Nanobody substitutions against a bacterial YlxR family protein

The target is a bacterial protein of the YlxR family, or possibly one domain of it.

Target sequence: MLERTCLACGRKTAKRELLRLSRTPEGVFVIDARQKLPGRGAYVCPTRACAELLQRKKGLHHGFRQQVPPEIYQRILDFVQETTMIGDNSAD

The binder is a nanobody, and its starting sequence is: QVQLVESGGGLVQPGGSLRLSCAASRSISWSTRMGWYRQAPGKERESVASHRSYETPYYADSVKGRFTISRDNAKNTVYLQMNSLKPEDTAVYYCTTKDLFEEEVSWGQGTQVTVSS

A model of the two together, with the target as the first chain:
């Protein structure tokens, strides 16, 4: 069983239930939604609430033990909001 | 291609309960919408319930309060708990999945539920 802790709210759950943030070997921070990229990973619930909390508390700074560019937090928030805009009941 | 296998259907008395299961051939994650549809003889297929992680489940009005969708991540399995069954619930029930990052909906072959009056 592979569990991870959300860096925002502290929930411990299966890593497939979390959004992965990767620091690549080149030191670049990227969203790794499919969880296939190399590098050290950090995890957050894919919700607006946790994305906002992560940004407010600088959770990635803590998780990666370094300064993290502010635009990464905004990209996470934008990404999560985009994925929640898909209609619930029109897919067949 | 995701393969979906439903089980747990059968014959049950009105007021009874059944739990349908749907096993998926690959990993189910937060980005995966799981759903149940049903089709009664001579009627159009209708959505019964659907859910994606971190969202409120959808239920058709006809089943609200009686049916519950859930899932077990470790087993890649989604469930439909069906309580207080009525003859009107008699149908073939189909499991579906749609991943946010894919275009196509995957369908199971269906399992028969019969509620005898």
């Amino acid at each position: 069983m592979l569990e991870r802790t959300c860096l925002a709210c502290g929930r411990k759950t299966a890593k497939r239930e979390l959004l992965r943030l990767s620091r690549t070997p080149e030191g670049v921070f990227v969203i790794d939604a499919r969880q296939k990229l190399p590098g050290r990973g950090a995890y957050v619930c894919p919700t607006r609430a946790c994305a906002e909390l992560l940004q407010r508390k600088k959770g990635l700074h803590h998780g990666f033990r370094q300064q993290v560019p502010p635009e990464i937090y905004q990209r996470i928030l934008d990404f999560v909001q985009e994925t929640t805009m898909i209609g619930d009941n029109s897919a067949d | 291609q995701v393969q979906l296998v439903e089980s747990g259907g059968g014959l049950v008395q009105p007021g009874g309960s059944l739990r349908l299961s749907c096993a998926a051939s690959r990993s189910i994650s937060w980005s995966t919408r799981m759903g149940w549809y049903r089709q009664a003889p001579g009627k159009e297929r209708e959505s019964v319930a659907s859910h994606r992680s971190y969202e409120t489940p959808y239920y058709a009005d006809s089943v609200k309060g009686r049916f519950t969708i859930s899932r077990d991540n470790a087993k890649n399995t989604v469930y439909l708990q069906m309580n207080s069954l009525k003859p009107e619930d008699t149908a073939v029930y189909y499991c579906t999945t749609k991943d946010l990052f894919e275009e196509e909906v995957s369908w199971g072959q269906g399992t028969q539920v019969t509620v005898s009056s």

The target site considered here takes in helical residues Arg16 and Glu17, the neighbouring Leu18 and Leu19, loops bearing Ala33, Arg34, Pro46 and Thr47, and the C-terminal stretch from Phe79 to Asp92. Numbering runs sequentially along each chain rather than by an antibody scheme.

All structures here are predicted, and every binding outcome is computed from them, not measured. Each trial makes substitutions in the baseline, the best nanobody so far. At first this is the starting design, which cannot be placed on the target with confidence.

Is the Y58E + V105S variant likely to gain or lose affinity for the target? It is likely to lose affinity. The binder trades an aromatic ring in CDR2 for an acid, and a hydrophobic CDR3 side chain for a small polar one. Neither version docks convincingly, so contacts cannot explain the loss. The baseline stays.

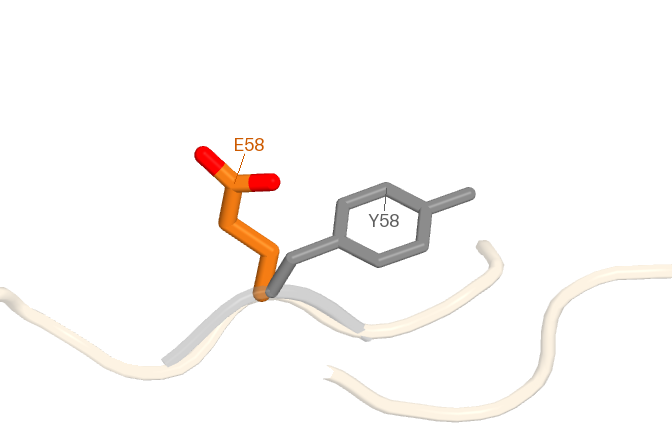
Y58E, with the old binder laid onto the new pose and no target residue near enough to draw; close-ups show old side chains in gray, new ones in orange and target residues in blue. These views use one predicted model apiece and draw its polar contacts as dashes; the text follows the consensus of the predictions, so the two can differ.

How does W30Y + V105I change affinity? It probably lowers it. The binder's large CDR1 indole becomes a smaller, more polar phenol, while its CDR3 valine gains a carbon. The binding mode remains uncertain, and neither substitution can be singled out.

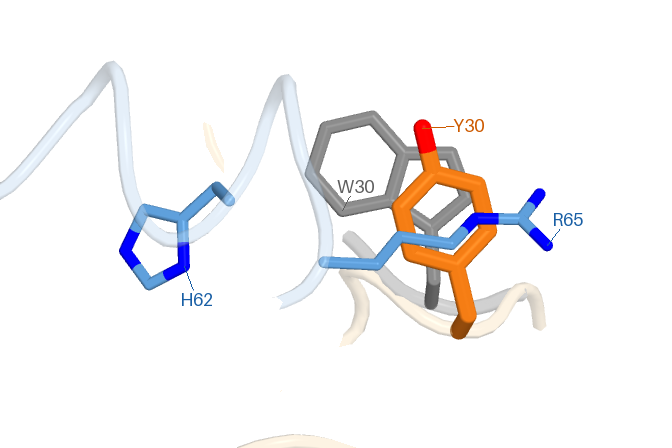
W30Y near target His62 and Arg65, with the old binder laid onto the new pose.

Would you keep the S50P + F101K variant or drop it? Drop it, as predicted binding suffers. Proline restricts the binder's CDR2 backbone, and lysine puts a positive charge in place of a CDR3 ring. Either could be costly, but there is no dependable interface to check.

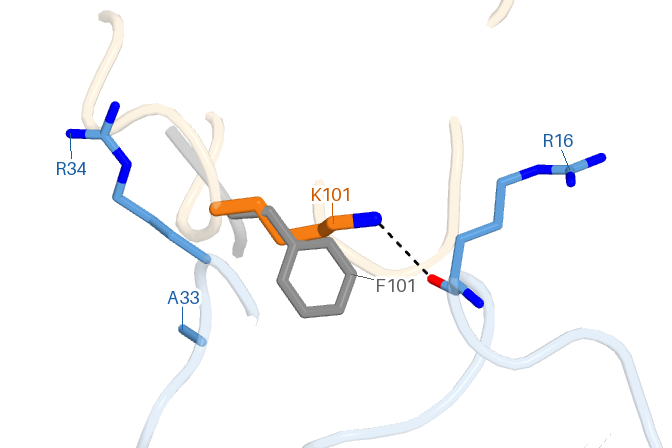
F101K near target Arg16, Ala33 and Arg34, with the old binder laid onto the new pose.

What does I28V + Y54H do to affinity? It is predicted to lower it. Both binder side chains shrink, one in CDR1 and one in CDR2, leaving less nonpolar surface to bury. With the complex still unresolved, that is only a possible cause.

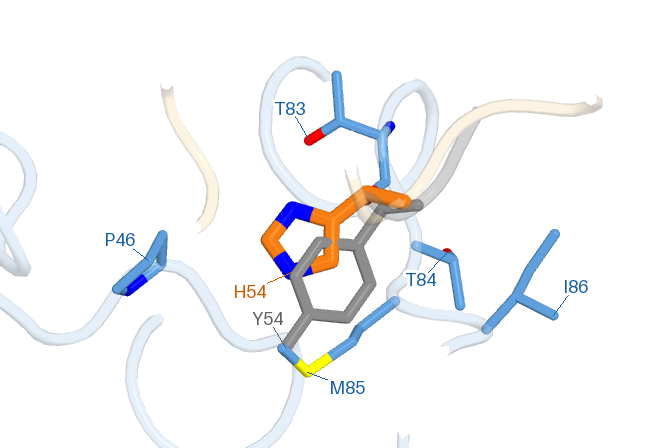
Y54H near target Pro46 and Thr83 through Ile86, with the old binder laid onto the new pose.

Will Y58N let the binder engage the target more strongly? No, it is expected to bind less strongly. This CDR2 substitution stands alone, so the loss belongs to it. Both glutamate and asparagine have now appeared here in poorer variants, hinting that the ring is useful, though no trustworthy contacts show why.

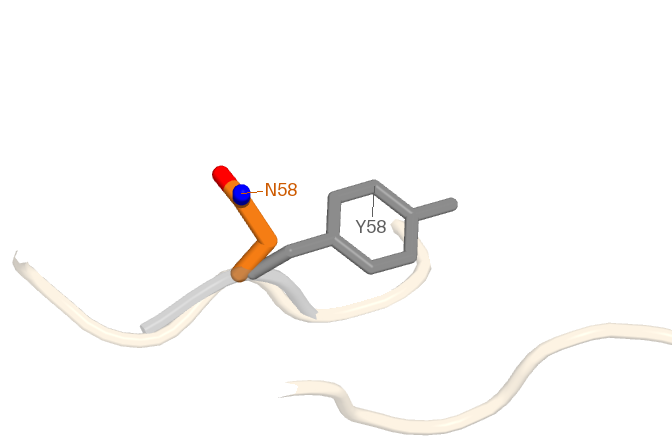
Y58N, with the old binder laid onto the new pose and no target residue close enough to draw.

Is F101D likely to gain or lose affinity? It is likely to lose it. A short acid replaces the binder's CDR3 phenylalanine, and the placement stays uncertain. Taken with the lysine variant, this suggests that position 101 may prefer a nonpolar side chain to either charge.

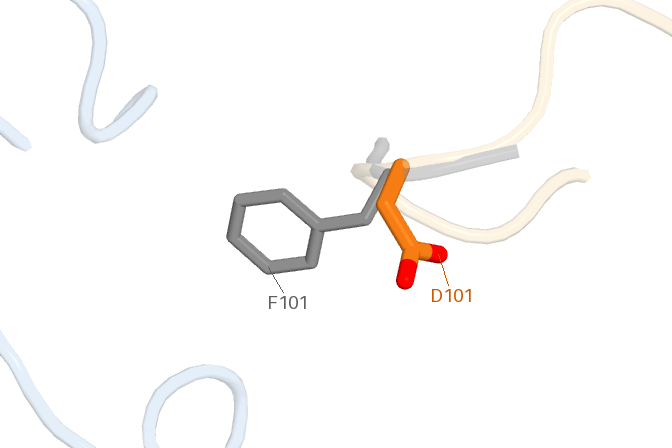
F101D, with the old binder laid onto the new pose and no target residue in drawing range.

How does Y54K + L100R change affinity? It probably lowers it. Long, positively charged side chains replace a CDR2 aromatic and a CDR3 leucine. They might be unwelcome on an arginine-rich target, but the modelled complex is too uncertain to say.

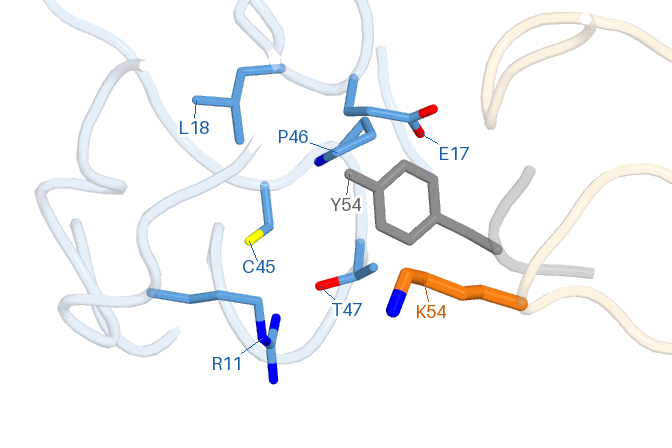
Y54K with target Arg11, Glu17, Leu18, Cys45, Pro46 and Thr47.

Should the S27G + Y54G variant be kept or dropped? Dropped, since computed binding weakens. Glycine removes a side chain from each of the binder's CDR1 and CDR2 and can loosen both loops. Again there are no reliable contacts to account for the result.

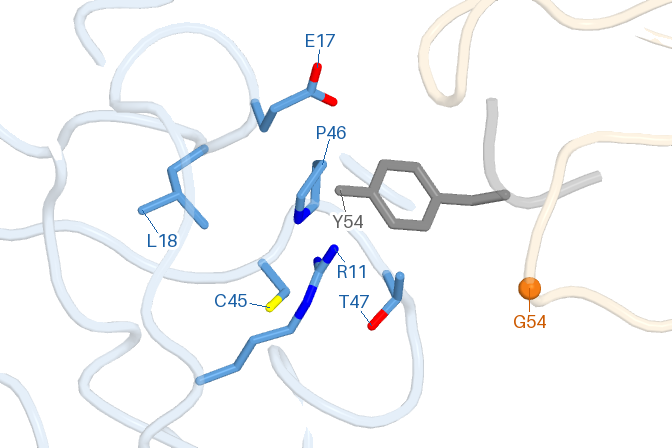
Y54G with target Arg11, Glu17, Leu18, Cys45, Pro46 and Thr47.

What does S27T do to affinity? It leaves predicted affinity about unchanged. Threonine keeps the hydroxyl at this CDR1 position and adds only a methyl group. The nanobody still finds no settled position, and the starting design remains the baseline.

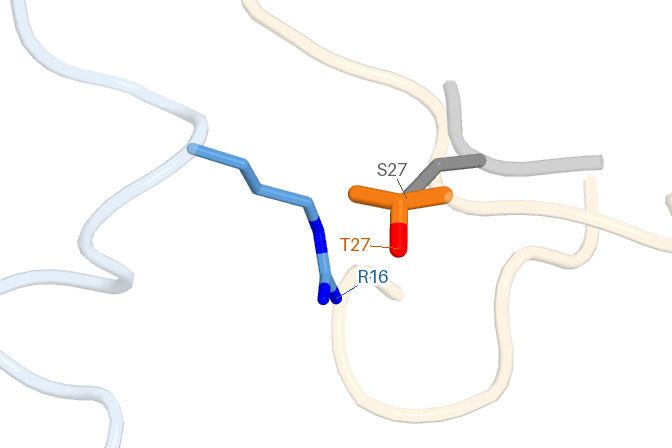
S27T beside target Arg16.

Will F101L + V105I let the binder engage the target more strongly? Yes, far more strongly by prediction, and both CDR3 substitutions enter the baseline. The nanobody now has a credible binding mode. Its Leu101 rests against target Ala33 and Arg34, and its backbone hydrogen-bonds to that arginine, while binder Ile105 makes no lasting contact.

Leucine may fit against the alanine and the nonpolar stem of the arginine better than a rigid ring does. The contacts point toward position 101, but neither substitution is tried alone, and Ile105 could help indirectly by shaping the loop.

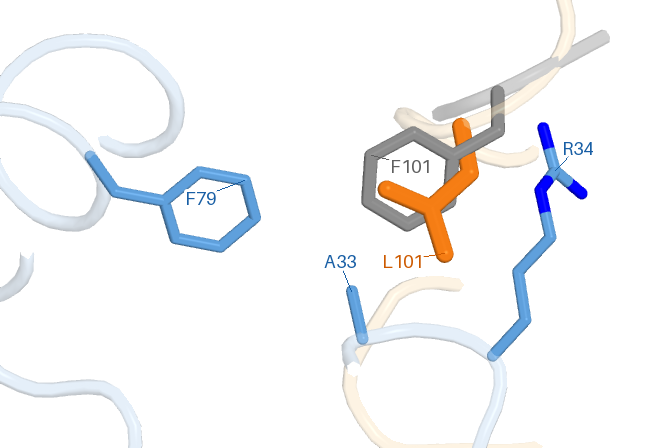
F101L with target Ala33, Arg34 and Phe79.

Is S29Y + T96N likely to gain or lose affinity? It is likely to lose a great deal. In the baseline, binder Ser29 in CDR1 lies against target Arg16, while binder Thr96 at the base of CDR3 has no steady partner on the target. The variant no longer docks reliably. Tyrosine may crowd the arginine, or asparagine may disturb the support for CDR3.

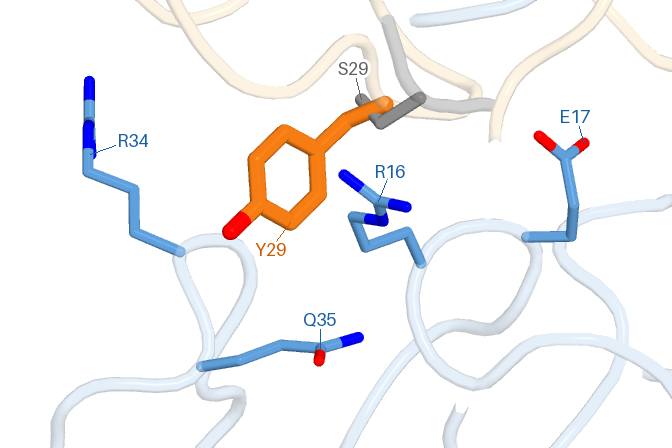
S29Y with target Arg16, Glu17, Arg34 and Gln35.

How does S53N + E55Q change affinity? It probably lowers it sharply. Binder Ser53 hydrogen-bonds to target Glu17 in the baseline, and binder Glu55 only grazes target Gly87 and Asp88. With both CDR2 residues changed, the placement becomes uncertain. A longer amide may miss the geometry that serine's hydroxyl provides, though the glutamine could also contribute.

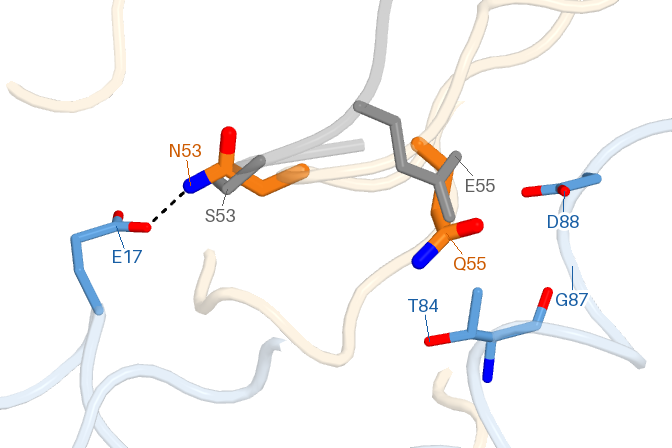
S53N + E55Q with target Glu17, Thr84, Gly87 and Asp88.

Would you keep or drop Y54F + L101Y? Drop it, because predicted binding suffers badly. The baseline's Tyr54 hydrogen-bonds to the backbone of target Glu17 and nestles against that residue, Cys45, Pro46 and Thr47. Phenylalanine keeps the ring but lacks the hydroxyl. Meanwhile, tyrosine returns an aromatic to binder position 101, where leucine meets target Ala33 and Arg34. Either change could explain why a clear binding mode disappears.

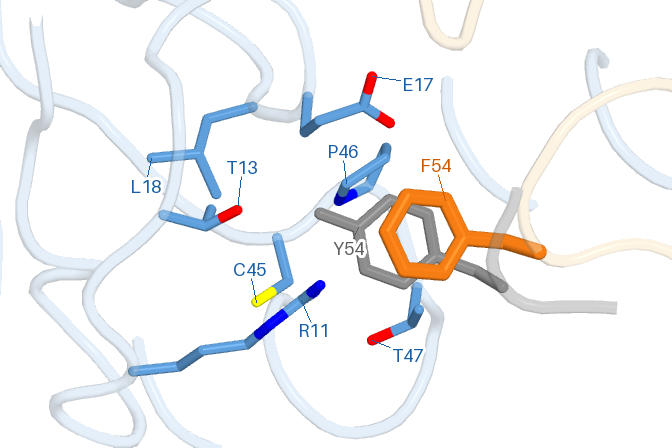
Y54F with target Arg11, Thr13, Glu17, Leu18, Cys45, Pro46 and Thr47.

What does R33N + Y58N do to affinity? It lowers predicted affinity greatly. Binder Arg33 in CDR1 reaches the backbone of target Gly87 with a hydrogen bond, and binder Tyr58 brushes target Asn89. With asparagines there, the complex is no longer well defined. Losing arginine's reach and charge near the target's acidic tail may matter, but Y58N is also unfavorable alone in the starting design.

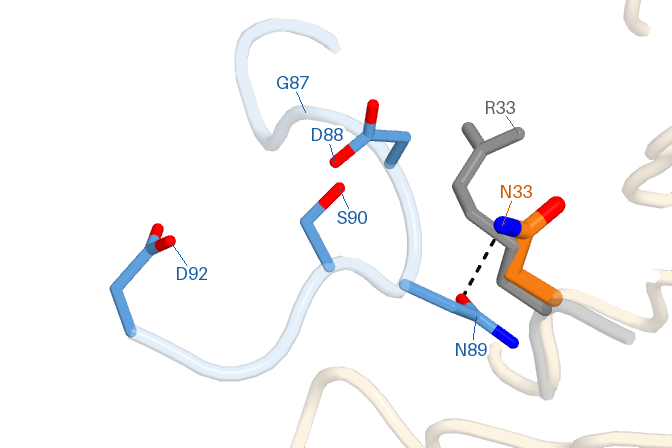
R33N with target Gly87, Asp88, Asn89, Ser90 and Asp92.

Will E55I let the binder engage the target more strongly? Yes, it is predicted to, and it joins the baseline. Where the CDR2 glutamate only skims target Gly87 and Asp88, isoleucine settles against target Thr84 and Asp88. It probably gains nonpolar contact while removing a negative charge from beside an aspartate. Charge removal may not suffice, since the variant containing E55Q fares poorly, albeit with a second substitution. Binder Tyr54 loses touch with target Cys45, a cost that appears tolerable.

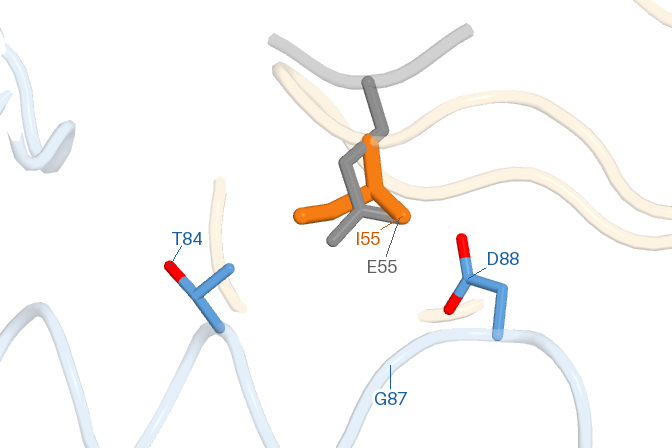
E55I with target Thr84, Gly87 and Asp88.

Is S27E + S31L likely to gain or lose affinity? It is likely to gain, and both CDR1 substitutions are carried forward. Binder Glu27 keeps serine's contact with target Arg16 and adds a salt bridge, which the neutral threonine tried earlier could not offer. Binder Leu31 reaches target Ala33, where serine has no lasting contact. Both look chemically suitable, and their shares cannot be separated.

The wider interface shifts too. Binder Trp30 gains contact with target Leu19, and binder Asp99 forms a salt bridge with target Arg34. Binder Arg71 loses its salt bridge to target Glu17, and binder Leu101 gives up both its contact with target Ala33 and its backbone hydrogen bond to Arg34.

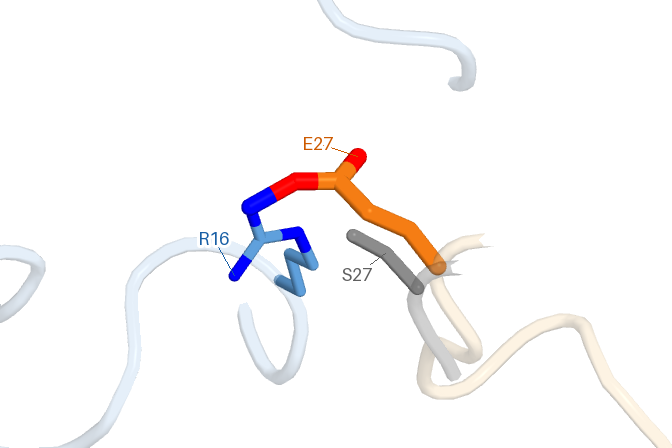
S27E beside target Arg16.

How does I28L + E104P change affinity? It probably lowers it, so the baseline stands. Binder Ile28 only skirts target Arg16, and leucine is similarly marginal against Arg16 and Glu17. Binder position 104 in CDR3 makes no steady contact as either residue. However, binder Trp30 parts from target Leu19, suggesting that altered branching next door or the stiff proline shifts the loops.

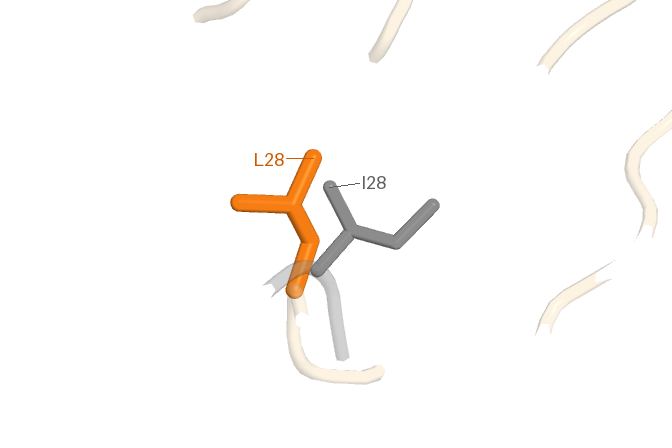
I28L, with no target residue near enough to draw.

Should W30V + S50M be kept or dropped? Dropped, as predicted binding falls steeply. The baseline's Trp30 lies among target Glu17, Leu18, Leu19, Pro46, Phe79 and Thr83. It also hydrogen-bonds to the backbone of Leu18, and its own backbone pairs with that of target Arg16. Binder Ser50 has only a glancing contact with target Ser90. The variant cannot be placed with confidence, plausibly because valine neither fills this largely hydrophobic pocket nor offers indole's hydrogen-bond donor. The bulkier methionine may add to the loss.

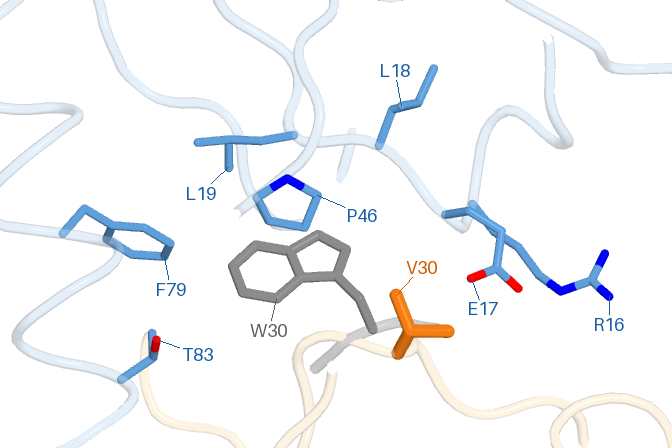
W30V with target Arg16, Glu17, Leu18, Leu19, Pro46, Phe79 and Thr83.

The best design overall carries S27E + S31L + E55I + F101L + V105I. It has a confidently modelled interface and is predicted to bind far better than the start.

Final sequence: QVQLVESGGGLVQPGGSLRLSCAASREISWLTRMGWYRQAPGKERESVASHRSYITPYYADSVKGRFTISRDNAKNTVYLQMNSLKPEDTAVYYCTTKDLLEEEISWGQGTQVTVSS

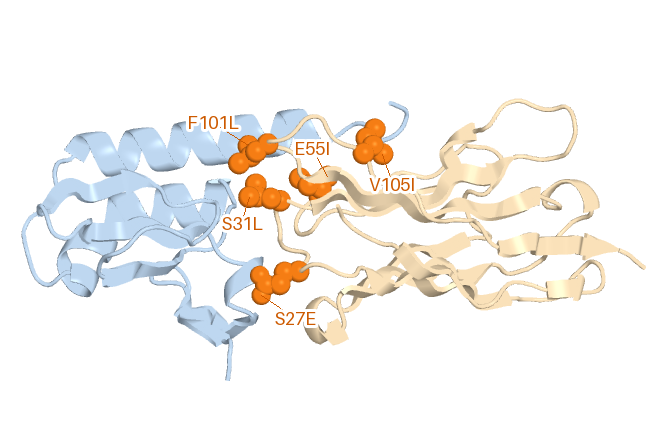
The whole final complex, with the target pale blue, the binder pale orange and side chains that differ from the start as orange spheres.

What does this target want from a binder? The predictions favor a large aromatic at binder position 30, where tryptophan occupies the pocket around target Leu18, Leu19, Pro46 and Phe79. Binder Tyr54 adds a ring against target Pro46 and Thr47, and joins binder Ser53 and Asn73 in hydrogen-bonding to target Glu17.

Around this core, the models favor complementary charges. Binder Glu27 pairs with target Arg16, binder Asp99 and Glu102 with target Arg34, and binder Arg33 and Lys98 with target Asp92. Aliphatic side chains suit the patches between, with binder Leu31 on target Ala33, Ile55 on target Thr84, Leu100 on target Ile86 and Leu101 on target Arg34. Along the target's C-terminal stretch, binder Tyr58 lies against Ser90, while binder Tyr37 and Arg52 hydrogen-bond to the backbone.

The predictions argue against shrinking binder Trp30, replacing Ser53, Tyr54, Tyr58 or Arg33, adding bulk at 29, leaving an acid at 55, or putting a charge or a ring at 101. Most of these cautions come from paired substitutions, so they are leads to test individually.